# Reshaping a nanobody against a Bacillaceae PRD domain-containing protein

The target, a PRD domain-containing protein from Bacillaceae: MKYENLLNQYKSLWQNRQLITDENTPEQVLKMTIQRELLDENAHPRVRKSLYEKFYQAIKRINESTLVAEDKEELISIHIFLMEQLRK

The starting nanobody (VHH): QVQLVESGGSLVQPGGSLRLSCAASGRTSSLAIMGWFRQAPGKEREFVAAISWYDGSTNYADSAKGRFTLSRDNTKNTVYLQMNSLKPDDTAVYYCAASELFSPYSDPEKYDYWGQGTQVTVSS

Here is the predicted structure of the unmutated complex.
């Protein structure tokens, strides 16, 4: 239930993104989609934006959105966790 | 690198209980998910349960729901699989696995690290 709501809120901010939904729970869909966005995997490898640029853009979009504070906090927390995993 | 070491497998009678442990060492802060798979002789490796390293959310295969409980000890980088009401069909080598990326819990090809396995035998 928590992740179904968060996924819906994420989709409201990233409306034109194809989700990774096959055989996945809402939690997996949300986290895998955020992971793909941070890695800029939809772009051609030669022109991909850096992890840090994607992270900045994502945090800014969430912070400037009309989502309730609790949803903003959780989405930002997930982005930070994934950033720590990916920045190694 | 991450190393995974399973323990706790043994012979038990039907209806019995076992607790499996998987201790992770190395770059464990890089993990996103950890899970358990099992493989019976002559069968394909089967998903049992997985836990998110982010918030401890768990997911279980249908065969495990209601009987098995997966938990994590954050202070020891260890996950535990509590197995109750064991049946002969649960006989298998149980493998601990981990991934540094979020991926489908049930897809063994998406796990980067594997333990050596621990034998669980349930026989009358």
């Amino acid at each position: 239930m928590k992740y179904e709501n968060l996924l819906n809120q994420y989709k409201s901010l990233w409306q034109n993104r194809q989700l990774i939904t096959d055989e996945n729970t809402p939690e997996q869909v949300l986290k895998m989609t955020i992971q793909r966005e941070l890695l800029d995997e939809n772009a051609h490898p030669r022109v991909r934006k850096s992890l840090y640029e994607k992270f900045y853009q994502a945090i800014k979009r969430i912070n400037e959105s009309t989502l309730v504070a609790e949803d903003k906090e959780e989405l930002i927390s997930i982005h930070i966790f994934l950033m720590e995993q990916l920045r190694k | 690198q991450v190393q995974l070491v399973e323990s706790g497998g043994s012979l038990v009678q039907p209806g019995g209980s076992l607790r499996l442990s998987c201790a992770a060492s190395g770059r464990t802060s890089s993990l996103a998910i950890m899970g358990w798979f099992r493989q019976a002789p002559g069968k394909e490796r089967e998903f049992v349960a997985a836990i998110s390293w982010y918030d401890g959310s768990t997911n279980y295969a249908d065969s495990a729901k209601g009987r098995f409980t997966l938990s994590r000890d954050n202070t020891k980088n260890t996950v535990y699989l509590q197995m109750n009401s064991l049946k002969p069909d649960d006989t298998a080598v149980y493998y601990c696995a981990a991934s540094e990326l979020f991926s489908p819990y049930s897809d063994p090809e998406k796990y980067d690290y594997w333990g050596q396995g621990t034998q669980v035998t349930v026989s009358s």

The site was mostly helical. Target F81, I78, L82 and M32 offered hydrophobic surface, flanked by Y3, E27, Q28, K31, Q35, E74, S77 and Q85, with K88 at the C-terminus. The nanobody's CDR1 lay by target Q85 and K88, its CDR2 reached from Y3 and K31 to F81, and its CDR3 ran from E27 to Q35 and L82.

Residues are numbered sequentially along each chain, not by an antibody scheme. Every structure and binding outcome here was computed, not measured. Each step made substitutions in the parent, the best nanobody up to that point.

## The loops across the helical face

In terms of predicted binding, S30R/L101I was neither a gain nor a loss. In CDR1, S30 had only grazed target Q85, whereas arginine hydrogen-bonded to its backbone, although the backbone bond from nanobody L31 to Q85 disappeared. In CDR3, isoleucine gave up most of L101's packing against target Q35. The changes may have cancelled, and neither substitution was kept.

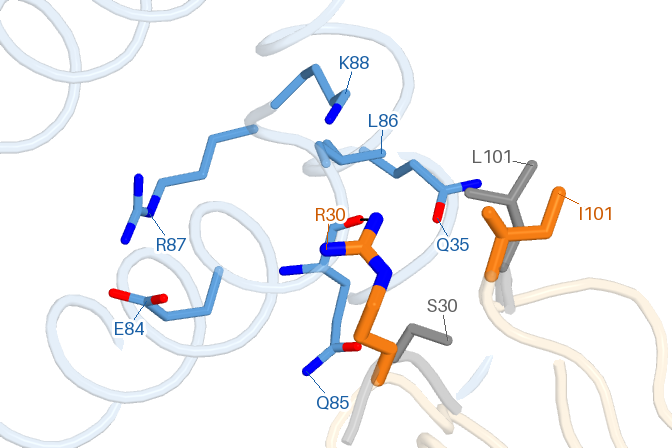
S30R/L101I near target Q35, Q85 and K88, with old side chains gray, new ones orange and target residues blue. Here and below, any dashes link polar atoms that lie close in one sampled model; the discussion ignores those that don't recur across predictions.

With L101N/Y105L, computed binding deteriorated. These CDR3 residues had lain against target glutamines, L101 on Q35 and Y105 on Q28, and the tyrosine had also hydrogen-bonded to target E27. Leucine cannot supply that side-chain bond, and asparagine offers less nonpolar surface than leucine. The variant could not be placed reliably, so either loss might have been responsible.

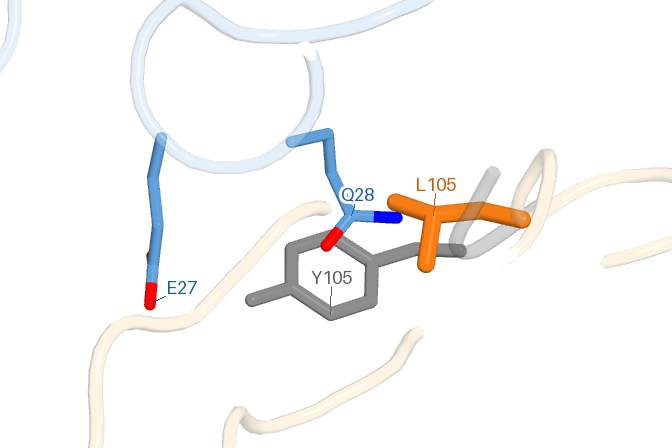
Y105L beside target E27 and Q28.

With R27L/L31V/Y54W in place, the modelled nanobody engaged the target worse than the parent did, and its position became uncertain. Removing R27 should have relieved repulsion from target K88. However, nanobody L31 had bonded to target Q85 through its backbone, and Y54 in CDR2 had packed against target K31, S77, I78 and F81 while hydrogen-bonding to E74 and S77. Tryptophan is larger and lacks the hydroxyl, making it a plausible culprit, though not an isolated one.

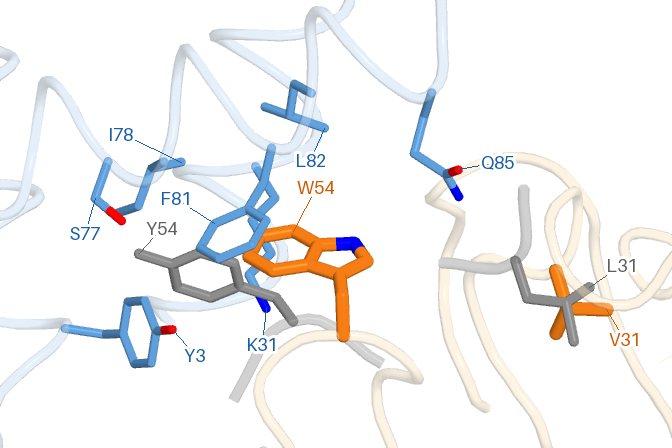
Y54W and L31V near target K31, S77, I78, F81 and Q85.

Of the parent and the D55L/S103N/P104A variant, the parent was the better predicted binder. D55 in CDR2 had formed a salt bridge with target K31 and a hydrogen bond to Y3, both impossible for a leucine side chain. In CDR3, the S103 backbone had bonded to target Q28, and P104 had rested on M32. No dependable complex emerged to show which change mattered most.

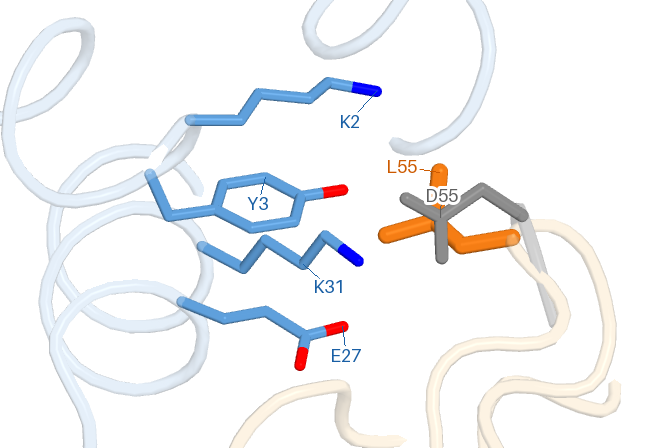
D55L, laid onto the parent's pose, near target Y3, E27 and K31.

## CDR2 and CDR3 around the E27–M32 helix

When S52P was modelled, the complex was destabilized and lost its defined arrangement. S52 in CDR2 had hydrogen-bonded to target K31. Proline removes the hydroxyl and constrains the backbone, so it probably deprived the lysine of a partner and may also have distorted the loop.

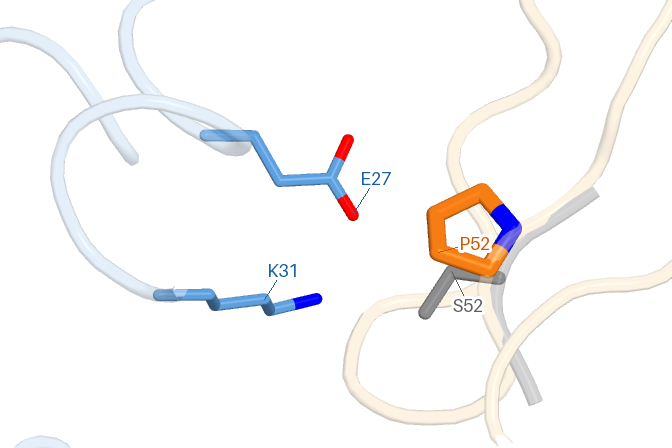
S52P, laid onto the parent's pose, beside target E27 and K31.

The S57H variant was predicted to gain affinity. Serine at this CDR2 position had scarcely reached target Y3 and E27, while the imidazole packed against both, apparently filling unused space. Nearby, nanobody N59 gained a hydrogen bond to E27 and Y105 gained packing against it. Y54 lost its packing on target K31, and S103 its backbone bond to Q28, but the balance was favorable and this became the parent.

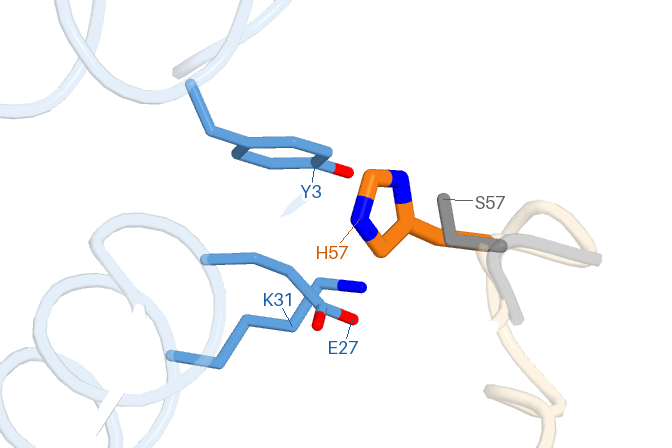
S57H with target Y3, E27 and K31.

Y54R/F102W/S103H was a step backward in predicted binding. Arginine put a positive charge near target K31, in place of the tyrosine that had bonded to E74 and S77. F102 in CDR3 had fitted against target K31, F81 and L82, with its backbone bonded to Q35, and tryptophan may have been too bulky there. S103 had been only lightly involved. With no trustworthy pose, these explanations remained conjecture.

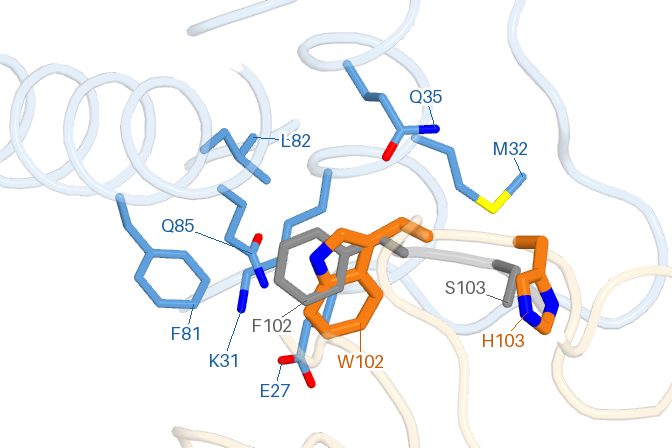
F102W and S103H near target K31, M32, Q35, F81 and L82.

For P104M, computed binding deteriorated sharply, and no clear binding mode survived. The proline had packed against target M32. Methionine is also hydrophobic, but longer and more flexible, which suggested that proline's compact shape or its restraint of CDR3 mattered more than hydrophobicity alone.

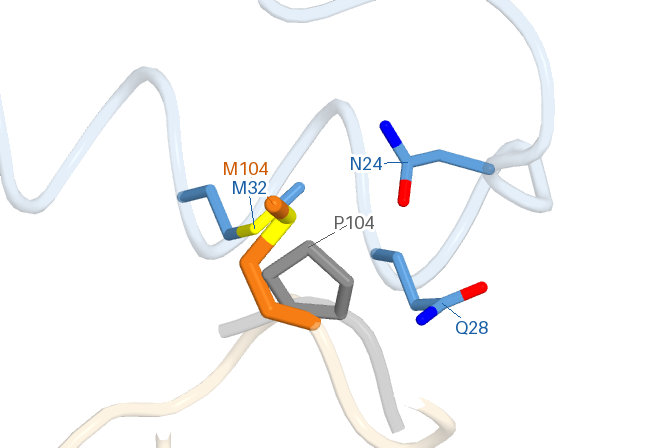
P104M, laid onto the parent's pose, near target N24, Q28 and M32.

With Y54E/Y105E in place, predicted engagement was far worse than the parent's, and the nanobody had no settled position. Both tyrosines had combined ring packing with hydrogen bonding to a target glutamate, Y54 to E74 and Y105 to E27. The substitutions removed the rings and would have set acid against acid at both sites.

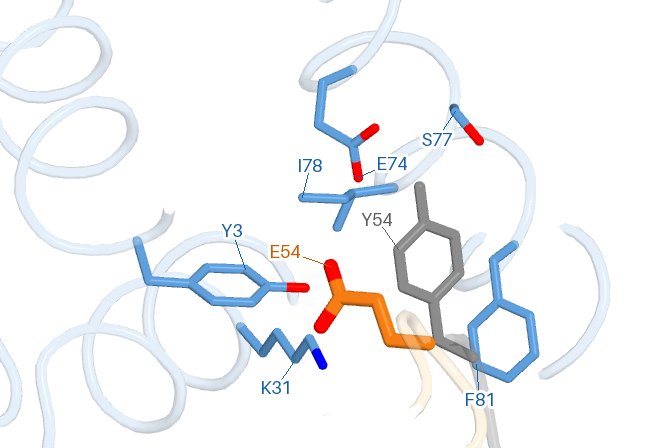
Y54E, laid onto the parent's pose, near target K31, E74, S77, I78 and F81.

Between the parent and the W53A variant, neither was clearly the better predicted binder. Despite its size, this CDR2 tryptophan had only brushed target F81, as did alanine, while neighboring Y54 regained its packing on target K31. The indole seemed to contribute little directly. The parent stayed unchanged.

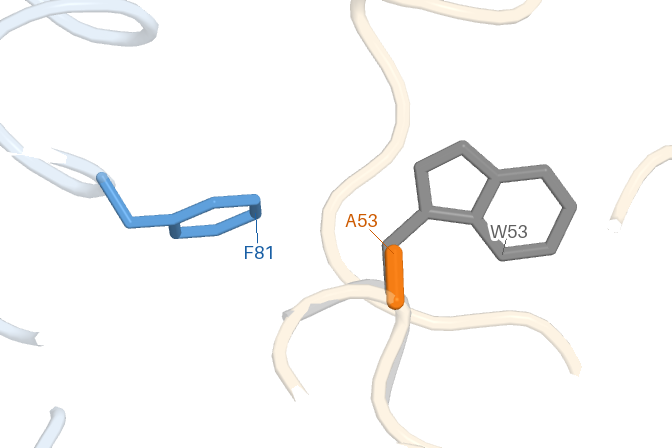
W53A beside target F81.

When S30R/N59E/Y105E was modelled, the complex was strongly destabilized and could not be reliably defined. Nanobody N59 and Y105 had both hydrogen-bonded to target E27, so the new glutamates would have crowded negative charge around it. That seemed a likelier cause than arginine replacing the lightly engaged S30, though this variant did not separate them.

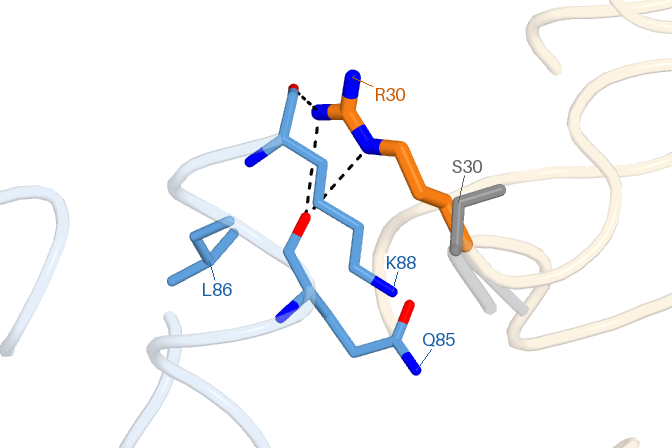
S30R near target Q85, L86 and K88.

The S52R variant was predicted to lose much of the parent's affinity and yielded no credible pose. A long, positive side chain replaced the small hydrogen-bonding partner of target K31. Like proline, arginine could not accept a side-chain hydrogen bond from the lysine, and it probably added repulsion and crowding.

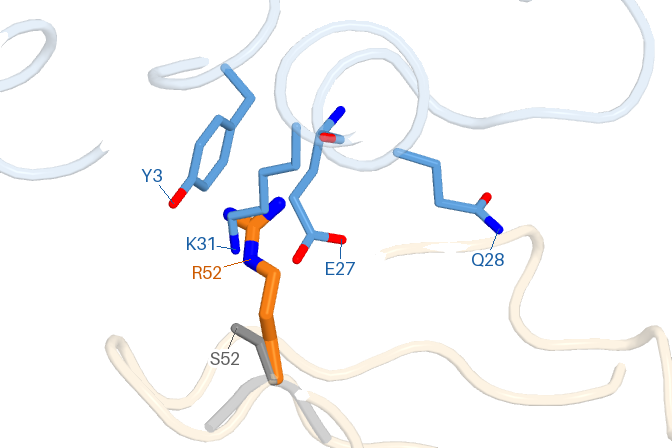
S52R, laid onto the parent's pose, near target Y3, E27, Q28 and K31.

## The C-terminal edge and the flanking CDR3 contacts

In terms of computed binding, S29D/S103I was an improvement. S29 in CDR1 had hydrogen-bonded to target K88 and, through its backbone, to Q85. Aspartate kept the Q85 bond and engaged K88 through both a backbone bond and a salt bridge. In CDR3, I103 restored the backbone bond to target Q28. The charge pairing was an attractive explanation, but neither substitution was tested alone, and both were carried forward.

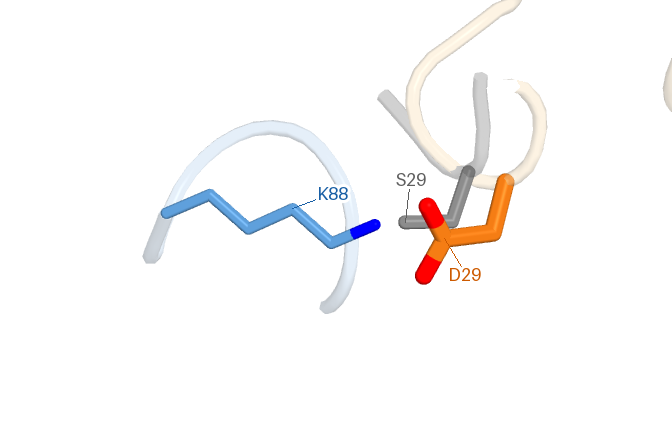
S29D beside target K88.

With S30R alone, predicted binding held steady. Serine had made only glancing contact with target Q85 and K88, and the arginine residue formed a backbone hydrogen bond to Q85. That bond brought no clear advantage, so the parent retained serine.

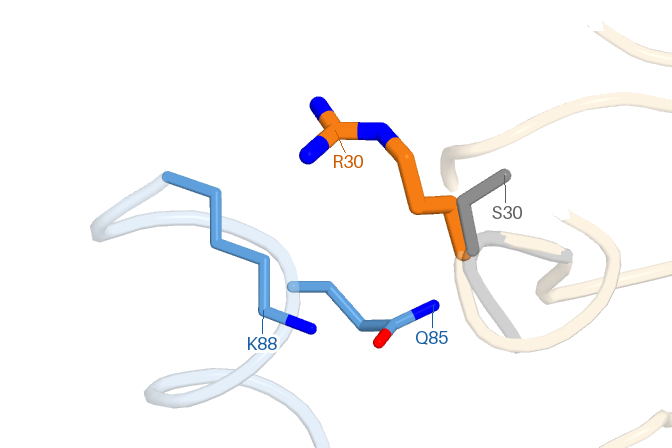
S30R with target Q85 and K88.

With S30R/A32V in place, the modelled target was engaged far worse than by the parent. R30 bonded to target Q85 and packed against K88, close to its like charge. Nanobody A32 had grazed target F81, whereas valine grazed Q85. The whole pose shifted, bringing H57 onto target T25, F102 onto M32 and Y105 to E23, but breaking the bonds from S52 to target K31 and from Y54 to E74 and S77. Since S30R alone had been neutral, the extra bulk at position 32 apparently did not fit this background.

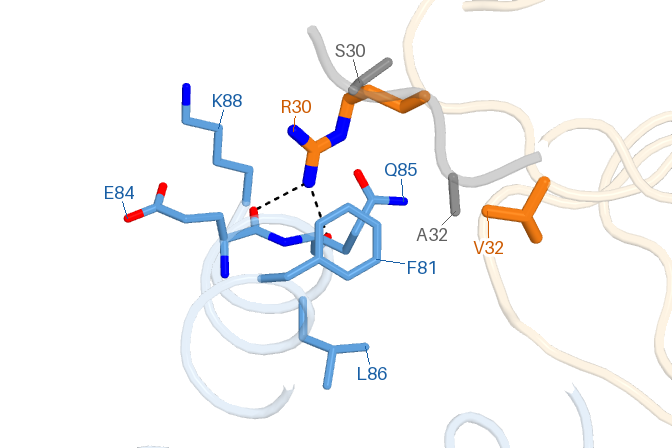
S30R/A32V near target F81, Q85 and K88.

Of the parent and the L31I variant, the parent was by far the better predicted binder, and the variant found no convincing pose. Nanobody L31 had contributed a backbone bond to target Q85, so direct contacts did not explain the loss. Branching next to the backbone may have disturbed CDR1, which would also fit the earlier loss with the variant containing L31V.

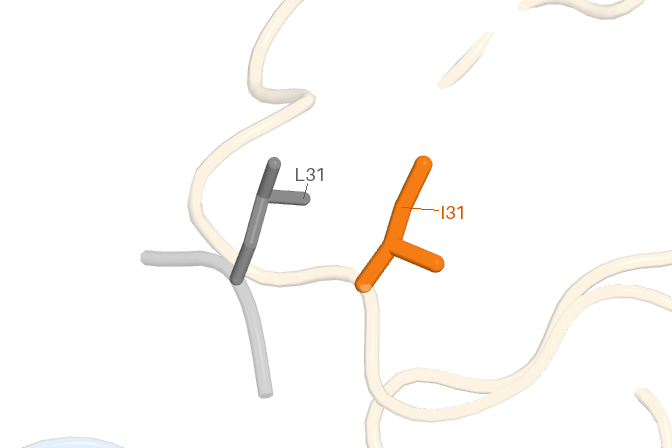
L31I, with no target residue close enough to be drawn.

When L101V/Y105V was modelled, the complex was greatly destabilized. V101 still packed on target Q35, but V105 left the tyrosine's place against target T25 and Q28 for E23 and N24. The nanobody shifted, with I33 meeting target Q28 and S52 exchanging K31 for E27 and Q28. Y54 again lost its bonds to target E74 and S77. New contacts evidently did not compensate for displacing CDR2.

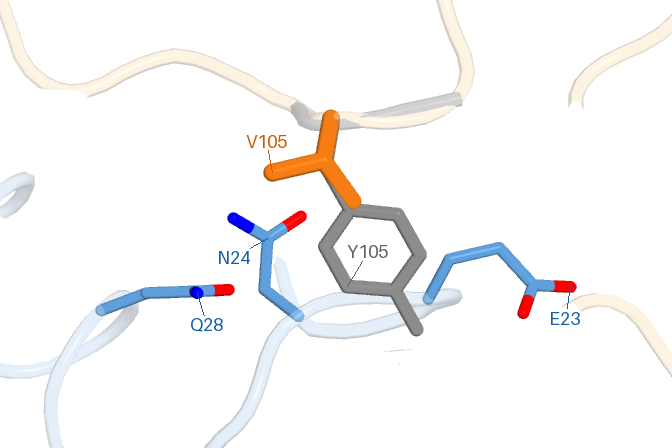
Y105V near target E23, N24 and Q28, with the parent laid onto the new pose.

## CDR1 and CDR2 beside F81 and K31

The S30R/A32V/W53A variant was predicted to gain affinity, and became the parent. Where serine and alanine had hardly made contact, R30 now packed on target K88 and V32 on F81 and Q85. A53, like the tryptophan, only skimmed F81. Yet W53A was all that distinguished this variant from the much poorer S30R/A32V. Positions 32 and 53 both bordered F81, so removing the indole probably made room for valine. A substitution that had been neutral alone proved decisive in combination.

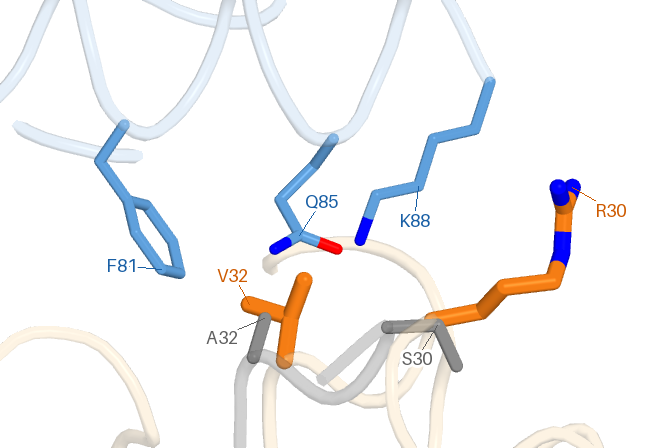
S30R and A32V with target F81, Q85 and K88.

S52D was an improvement over that parent in computed binding, and was kept. The serine's hydrogen bond to target K31 became a salt bridge, alongside the one from nanobody D55. R30 gained a bond to the backbone of target K88, and A53 settled onto F81. The aspartate lay close to target E27, and N59 lost its bond to that residue, but pairing with K31 apparently outweighed these costs. Together with S52P and S52R, this pointed to a small side chain able to accept bonds from the lysine.

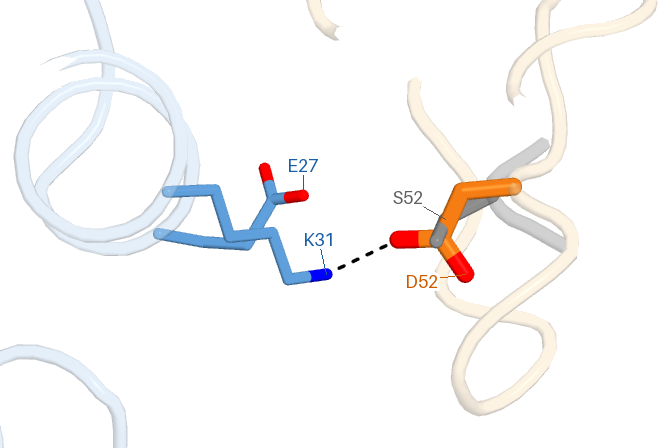
S52D between target E27 and K31.

## What the target wants from a binder

The best design carried S29D/S30R/A32V/S52D/W53A/S57H/S103I. It was predicted to bind far better than the starting nanobody, with a confidently modelled interface.

Its sequence: QVQLVESGGSLVQPGGSLRLSCAASGRTDRLVIMGWFRQAPGKEREFVAAIDAYDGHTNYADSAKGRFTLSRDNTKNTVYLQMNSLKPDDTAVYYCAASELFIPYSDPEKYDYWGQGTQVTVSS

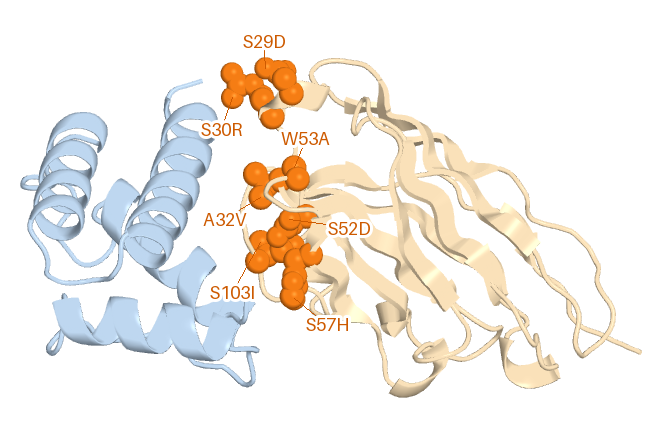
The final complex, with the target pale blue, the nanobody pale orange and side chains that differ from the start as orange spheres.

The predictions favored a hydrophobic center on target F81, I78 and L82, covered by nanobody Y54 and F102, with the Y54 hydroxyl reaching target E74 and S77. Valine at position 32 added packing on F81, but was favored only with the small A53 nearby. In CDR3, the favored designs kept L101 on target Q35, P104 on M32 and Y105 on E27 and Q28. Support for the individual aromatic residues was less direct, since they were changed only in combinations.

Around that center, the models favored short acidic side chains facing the target's lysines: D52 and D55 for K31, and D29 for K88. Histidine at position 57 suited the surface of target Y3 and E27. R30 contacted K88 but gave no gain alone, and the contribution of I103 remained unresolved.

The predictions argued against proline or arginine at position 52, methionine at 104, isoleucine at 31 and V32 together with W53. They also disfavored variants that replaced hydrogen-bonding partners of target E27 and E74 with glutamate, and shifts that pulled CDR2 away from K31, E74 and S77.